A nanobody against the phosphocarrier protein HPr

The nanobody covers the exposed face of the β-sheet of HPr and the edges of nearby loops. This surface offers a hydrophobic isoleucine, several small polar side chains and acidic groups. All structures and binding effects described here are computed, and none has been measured.

Target sequence: MKSFDYVIKDPVGMHARPAAVLAKLVKESMTDVIITANGKSVDASQLMLVMGMGIKMGTKINVTIEGAKEEEAEEKLKEFFESRL

Starting nanobody: QVKLEESGGGLVQAGGSLRLSCAASGSVHLILRIGWFRQAPGKEREFVADINSFTGRIYYADSVKGRFTIYRDNYKNTVYLQMNSLKPEDTAVYYCNARLIPTGREYWGQGTQVTVSS

Co-folded model of the target and the binder:
């Protein structure tokens, strides 16, 4: 199991475009990815659930990753958040 | 901060069926995986089955695949293990186990005895 925290820097927060990219990246990773934010935890592959979390600029999130390729998935997810959010 | 309470164990003849229940309370929204281990006398505790609370992904040990079914009732925060075609080799104490996000901390129930007679 891999886990990391991230503070959202994008002024719009987790809007539909990055949420869709995230969901696709999670599905392609073949790992289980859970996002925790604002007291909620959801399957990150589910676009509508992620959109419902109320993630804004400055929100601290946790990303938990579990699966055979969890190290590779962690690297790609960190890069996604750092580059897009 | 999770409590796990098992029930449904007992004595059953070979070829019979039992259903185990594990009721979870406390910080249940943080449970990543919940499922069952078992320990026979003189043996190490072994994995039986679990389910991921968020994705629904299920895994079974090879020794029970096709005979045991795990499923969950999210309203009751309860996971079930339906055990069919029981064998004397399935005799063990069955423990509920939960692993929590984000740290991977584990919680265990007290166990329930399953005894399969020939």
């Amino acid at each position: 199991m891999k886990s990391f925290d991230y503070v959202i820097k994008d002024p719009v927060g987790m809007h539909a475009r990055p949420a869709a990219v995230l969901a696709k990246l999670v599905k392609e990773s073949m790992t289980d990815v859970i996002i925790t934010a604002n007291g909620k935890s959801v399957d990150a592959s589910q676009l509508m659930l992620v959109m419902g979390m109320g993630i804004k600029m400055g929100t601290k999130i946790n990303v938990t990753i579990e699966g055979a390729k969890e190290e590779e998935a962690e690297e790609k997810l960190k890069e996604f958040f750092e580059s897009r959010l | 901060q999770v409590k796990l309470e098992e029930s449904g164990g007992g004595l059953v003849q070979a070829g019979g069926s039992l259903r185990l229940s594990c009721a979870a309370s406390g910080s249940v929204h943080l449970i990543l995986r919940i499922g069952w281990f078992r320990q026979a006398p003189g043996k190490e505790r072994e994995f039986v089955a679990d389910i991921n609370s968020f994705t629904g992904r299920i895994y079974y040990a090879d020794s029970v695949k096709g005979r045991f079914t795990i499923y969950r009732d999210n309203y009751k925060n309860t996971v079930y293990l339906q055990m069919n075609s029981l064998k004397p080799e399935d005799t063990a104490v069955y423990y509920c186990n939960a692993r929590l996000i984000p740290t991977g901390r584990e919680y265990w129930g007290q166990g329930t005895q399953v005894t399969v007679s020939s």

Residues are numbered sequentially along each chain, without an antibody numbering scheme. At the start, the binder's Arg33, Asn52, Thr55 and Arg57 surround target Asp32, while its Arg33 and Arg99 pair with target Glu66. Binder Phe54 and Ile101 rest on the sheet. Each mutant is made from, and compared with, the working design, meaning the best so far. Mutations always refer to the binder.

1. I101L changes a CDR3 isoleucine that lies against target Thr64. The mutant ranks about level with the starting design, which is kept. Leucine touches both Ile34 and Thr64 of the target; elsewhere, binder Leu32 meets target Glu66 and binder Tyr59 hydrogen-bonds to target Asp32. These additions bring no clear gain, and the two equally sized hydrophobic residues seem interchangeable here.

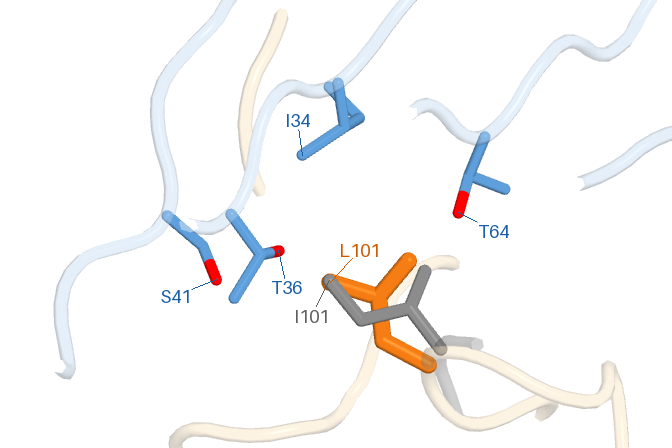
I101L near target Ile34, Thr36, Ser41 and Thr64, with the old side chain in gray, the new one in orange and target residues in blue. The close-ups each come from a single predicted structure, whose polar contacts are dashed; some don't hold up in repeat predictions, and the text doesn't count them.

2. T103I replaces a CDR3 threonine that only grazes target Met1. Binding is predicted to be worse. The mutant has no reliable placement on HPr, and so faint an original contact does not explain the loss.

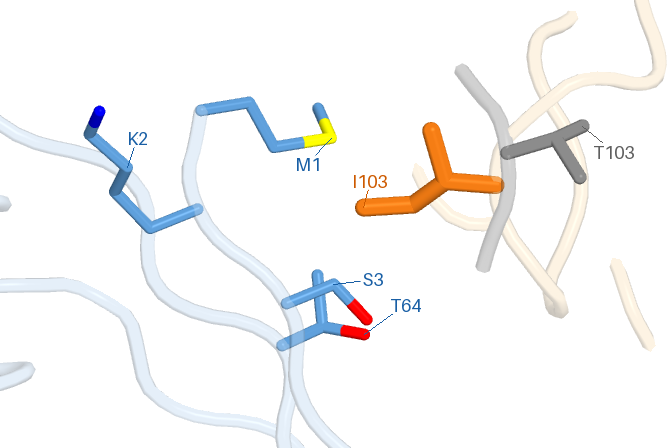
T103I with target Met1, Lys2, Ser3 and Thr64.

3. I101V removes one carbon from the side chain resting on target Thr64. This mutant ranks lower, and its binding arrangement is uncertain. Valine is still branched and hydrophobic, but may be too short to reach the sheet well.

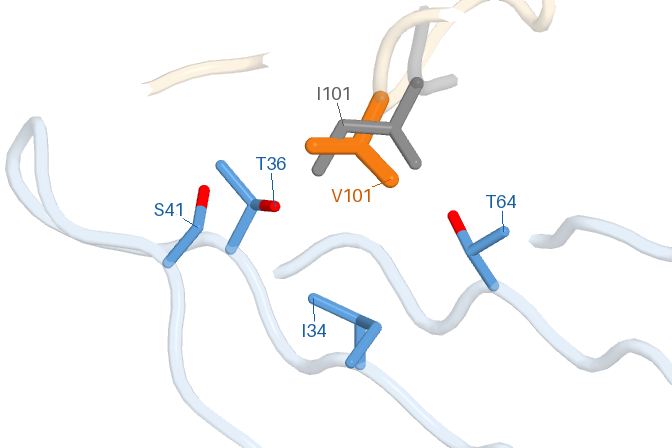
I101V beside target Ile34, Thr36, Ser41 and Thr64.

4. R99K exchanges one positive residue for another in CDR3, where arginine forms a salt bridge with target Glu66. The mutation is predicted to be advantageous, and the mutant becomes the working design. Lysine keeps that bridge, while binder Arg33 loses its bridge to target Asp32. The smaller charged group may fit better beside the glutamate, though the contacts alone do not account for the gain.

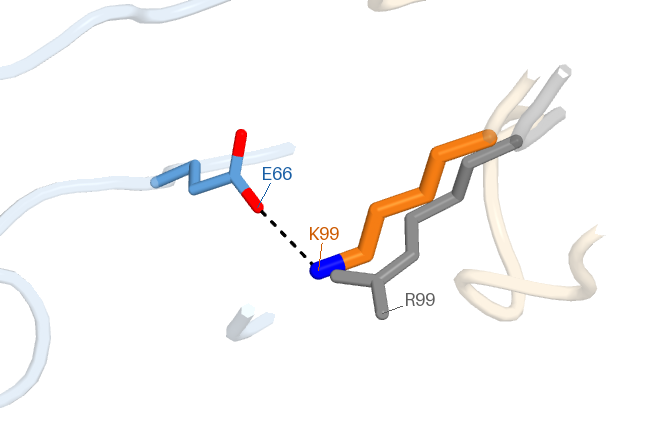
R99K and target Glu66.

5. G104R adds a long, charged side chain at a CDR3 glycine that brushes target Met1. The mutant is predicted to bind far worse. No dependable complex emerges; the site may lack room, or the loop may need the backbone freedom of glycine.

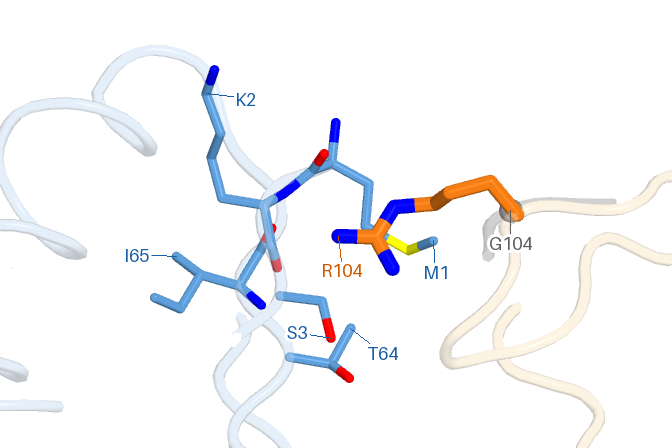
G104R laid onto the earlier design's pose, with target Met1, Lys2, Ser3, Thr64 and Ile65.

6. L32E+I101V alters a CDR1 leucine touching target Ile34 and the isoleucine touching target Thr64. Together the mutations rank far lower, leaving the binding geometry unresolved. Valine was already unfavorable alone, and glutamate plausibly adds a penalty by bringing negative charge to a hydrophobic contact on an acidic surface. Its share is not isolated.

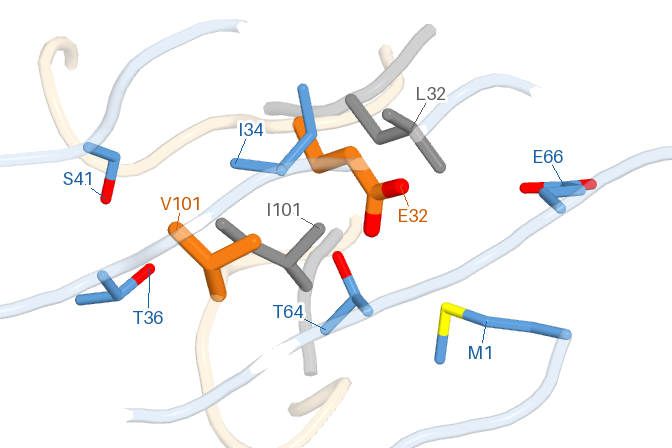
L32E+I101V with target Met1, Ile34, Thr36, Ser41, Thr64 and Glu66.

7. I101G removes the whole side chain that contacts target Thr64. The change is predicted to be severely damaging, and the nanobody cannot be placed with confidence. Glycine probably both empties the contact and loosens the loop.

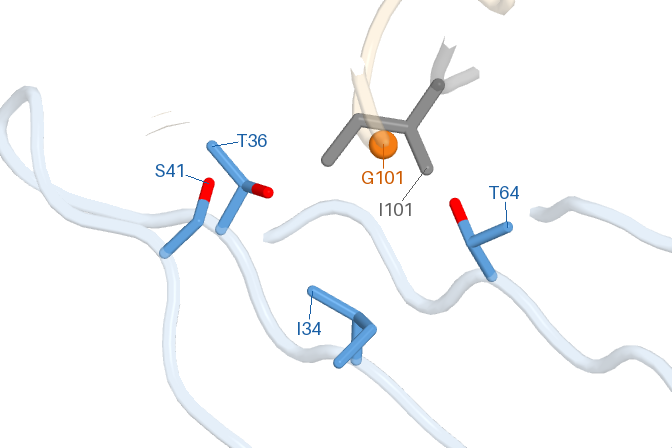
I101G near target Ile34, Thr36, Ser41 and Thr64.

8. G104Y puts an aromatic ring on the glycine at the edge of target Met1. The mutant ranks far lower, with no trustworthy model of its contacts. Since tyrosine and arginine differ chemically yet fare alike, bulk or lost flexibility is a likelier cause than charge.

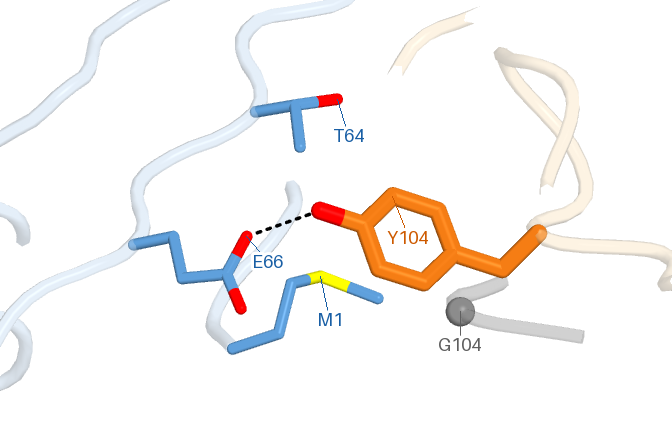
G104Y with target Met1, Thr64 and Glu66.

9. R33N+G104K replaces the CDR1 arginine that lies against and pairs with target Glu66, along with the glycine near target Met1. This pair is predicted to bind worse, and its orientation on HPr is unsettled. Asparagine cannot form a salt bridge, and lysine adds bulk at position 104. Either could be responsible.

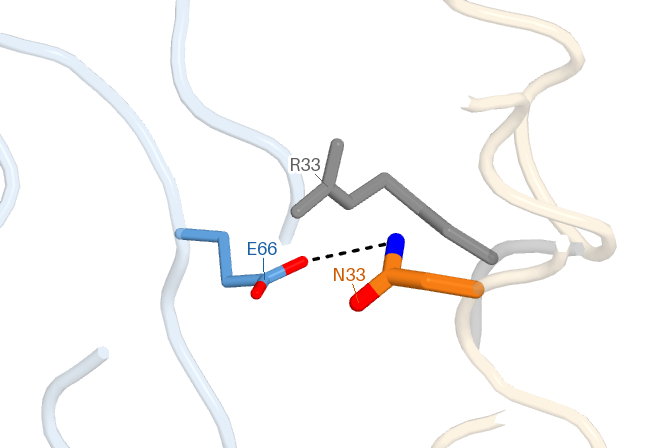
R33N, one of the two mutations, beside target Glu66.

10. I101N substitutes a polar amide for the hydrocarbon against target Thr64. Predicted binding is far worse, and no convincing complex is found. Asparagine is close to isoleucine in size, which suggests that the site needs hydrophobic character as well as volume.

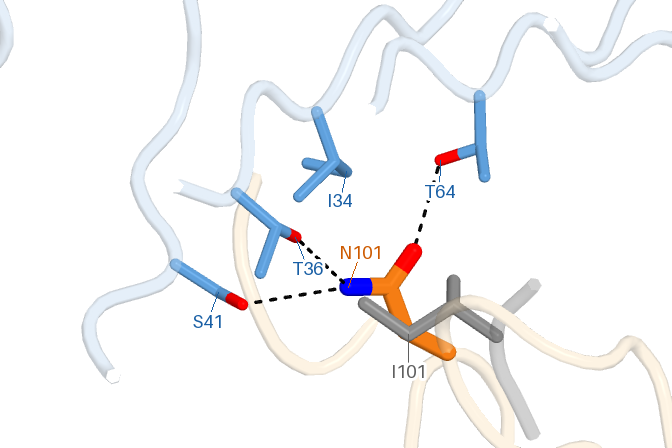
I101N among target Ile34, Thr36, Ser41 and Thr64.

11. P102R replaces a CDR3 proline that makes only glancing contact with target Met1, Ser3, Asn62 and Thr64. The mutant ranks higher and takes over as the working design. Arg102 makes backbone hydrogen bonds with target Ser3 and Thr64 and lies against target Asn62. Proline has no backbone NH to donate, so the gain may owe more to freeing the main chain than to adding charge.

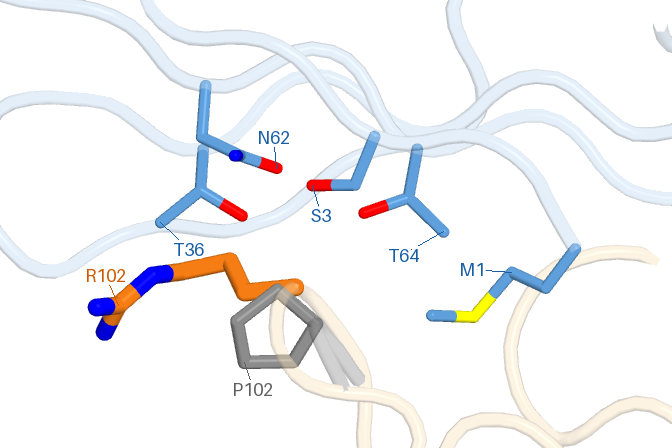
P102R with target Met1, Ser3, Thr36, Asn62 and Thr64.

12. Y59D changes a CDR2 tyrosine that just reaches target Asp32. The mutation is predicted to be tolerated, with no real change in rank, and is not carried forward. Aspartate makes no lasting contact with HPr, so this position is probably too peripheral for its charge to matter.

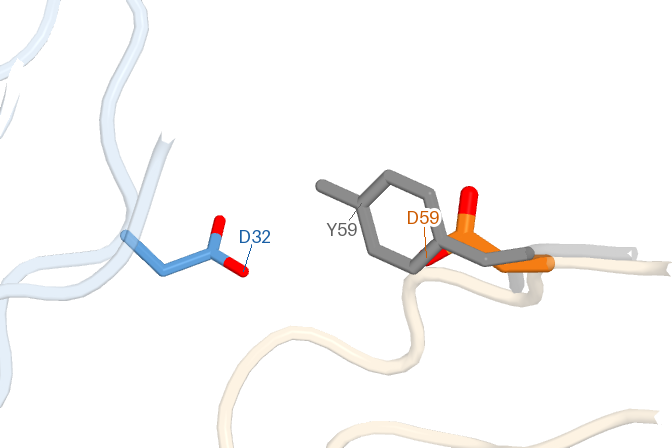
Y59D and target Asp32.

13. F54L replaces the CDR2 ring that covers target Ile34 and Ser41. The mutant is predicted to bind far worse and has no well-defined position on the target. Leucine is hydrophobic too, so the broad, flat shape of phenylalanine seems to be what suits this stretch of sheet.

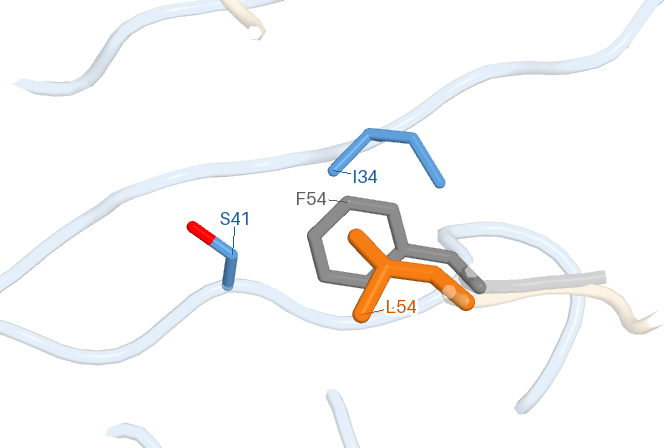
F54L beside target Ile34 and Ser41.

14. N52G+R102K removes a CDR2 asparagine that hydrogen-bonds to target Asp32, and exchanges the arginine that contacts target Ser3, Asn62 and Thr64. The double mutant ranks far higher and is the new working design. Lys102 preserves the contacts of arginine, whereas Gly52 hardly reaches target Asp32. Binder Leu32 gains contacts with target Met1, Thr64 and Glu66. Meanwhile binder Arg33 loses its bridge to target Glu66, and binder Lys99 loses contact with target Met1. The nanobody may be settling more snugly onto the sheet, but neither mutation can be credited alone.

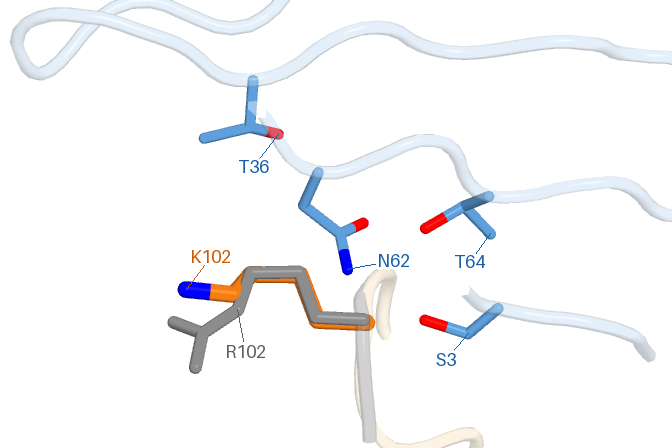
R102K, one of the two mutations, with target Ser3, Thr36, Asn62 and Thr64.

15. I58T+K102P changes a CDR2 isoleucine with no persistent target contact, and restores proline where lysine meets target Ser3, Asn62 and Thr64. The combination is predicted to be strongly damaging. Thr58 also stays clear of HPr, while Pro102 keeps only the backbone bond with target Ser3. Three other contacts disappear: binder Leu32 with target Thr64, binder Phe54 with target Val42, and binder Ile101 with target Ile34. Proline is the likelier cause, in line with mutant 11, although an indirect effect of I58T cannot be excluded.

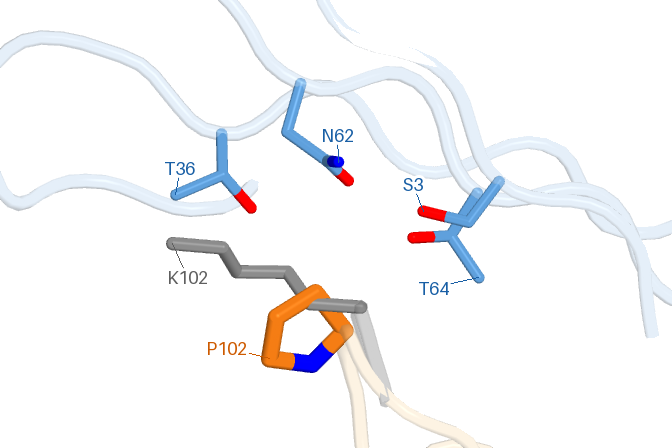
K102P, one of the two mutations, with target Ser3, Thr36, Asn62 and Thr64.

16. I101M puts an unbranched side chain in place of the isoleucine, which now rests on target Ile34. The mutant ranks lower. Methionine touches target Ser41 and Thr64 instead, giving up the hydrophobic partner. With the earlier substitutions, this suggests that the site prefers a compact, branched hydrocarbon larger than valine.

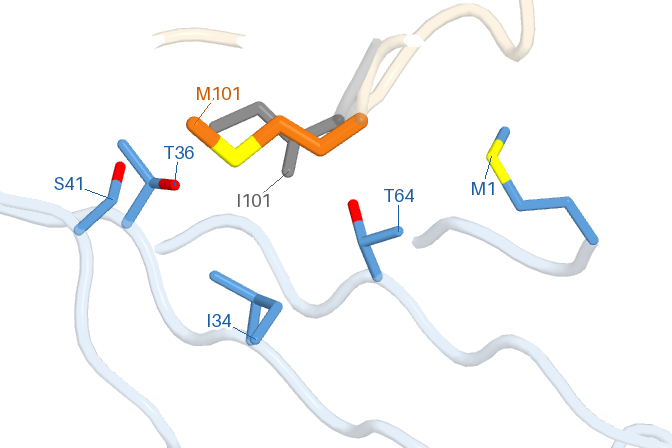
I101M with target Met1, Ile34, Thr36, Ser41 and Thr64.

The best design overall is mutant 14, which differs from the start by N52G+R99K+P102K. It is predicted to bind far better than the starting nanobody, and its interface is modelled with confidence.

Final sequence: QVKLEESGGGLVQAGGSLRLSCAASGSVHLILRIGWFRQAPGKEREFVADIGSFTGRIYYADSVKGRFTIYRDNYKNTVYLQMNSLKPEDTAVYYCNAKLIKTGREYWGQGTQVTVSS

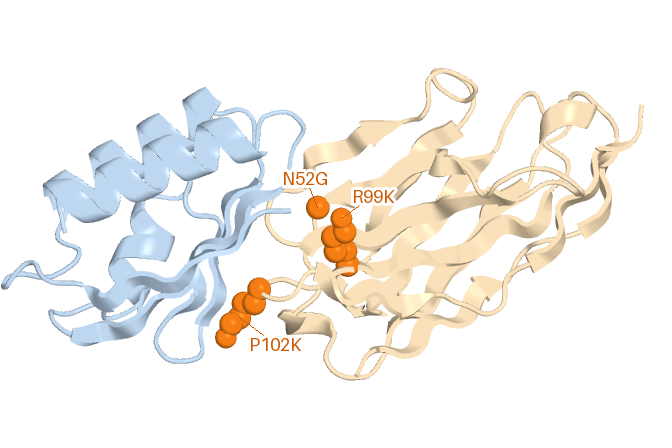
The final complex, with HPr in pale blue, the nanobody in pale orange and side chains that differ from the start as orange spheres.

Against this face of HPr, the predictions favor a hydrophobic center gathered around target Ile34. The binder supplies it with leucine at 32, an aromatic ring at 54 that also covers target Ser41 and Val42, and isoleucine or leucine at 101. Positive residues meet the flanking acids: binder Arg33 and Arg57 pair with target Asp32, supported by a hydrogen bond from binder Thr55, and lysine is preferred to arginine at 99, opposite target Glu66. Position 102 does best with a backbone free to bond with target Ser3 and Thr64, as lysine or arginine allows. Glycine at 52 belongs to the best combination, though its separate worth is unknown.

The predictions argue against smaller, polar or unbranched residues at 101, leucine at 54, proline at 102, isoleucine at 103 and large side chains in place of Gly104. Negative charge at 32 and loss of the arginine at 33 also look unfavorable, but each appears only alongside another mutation.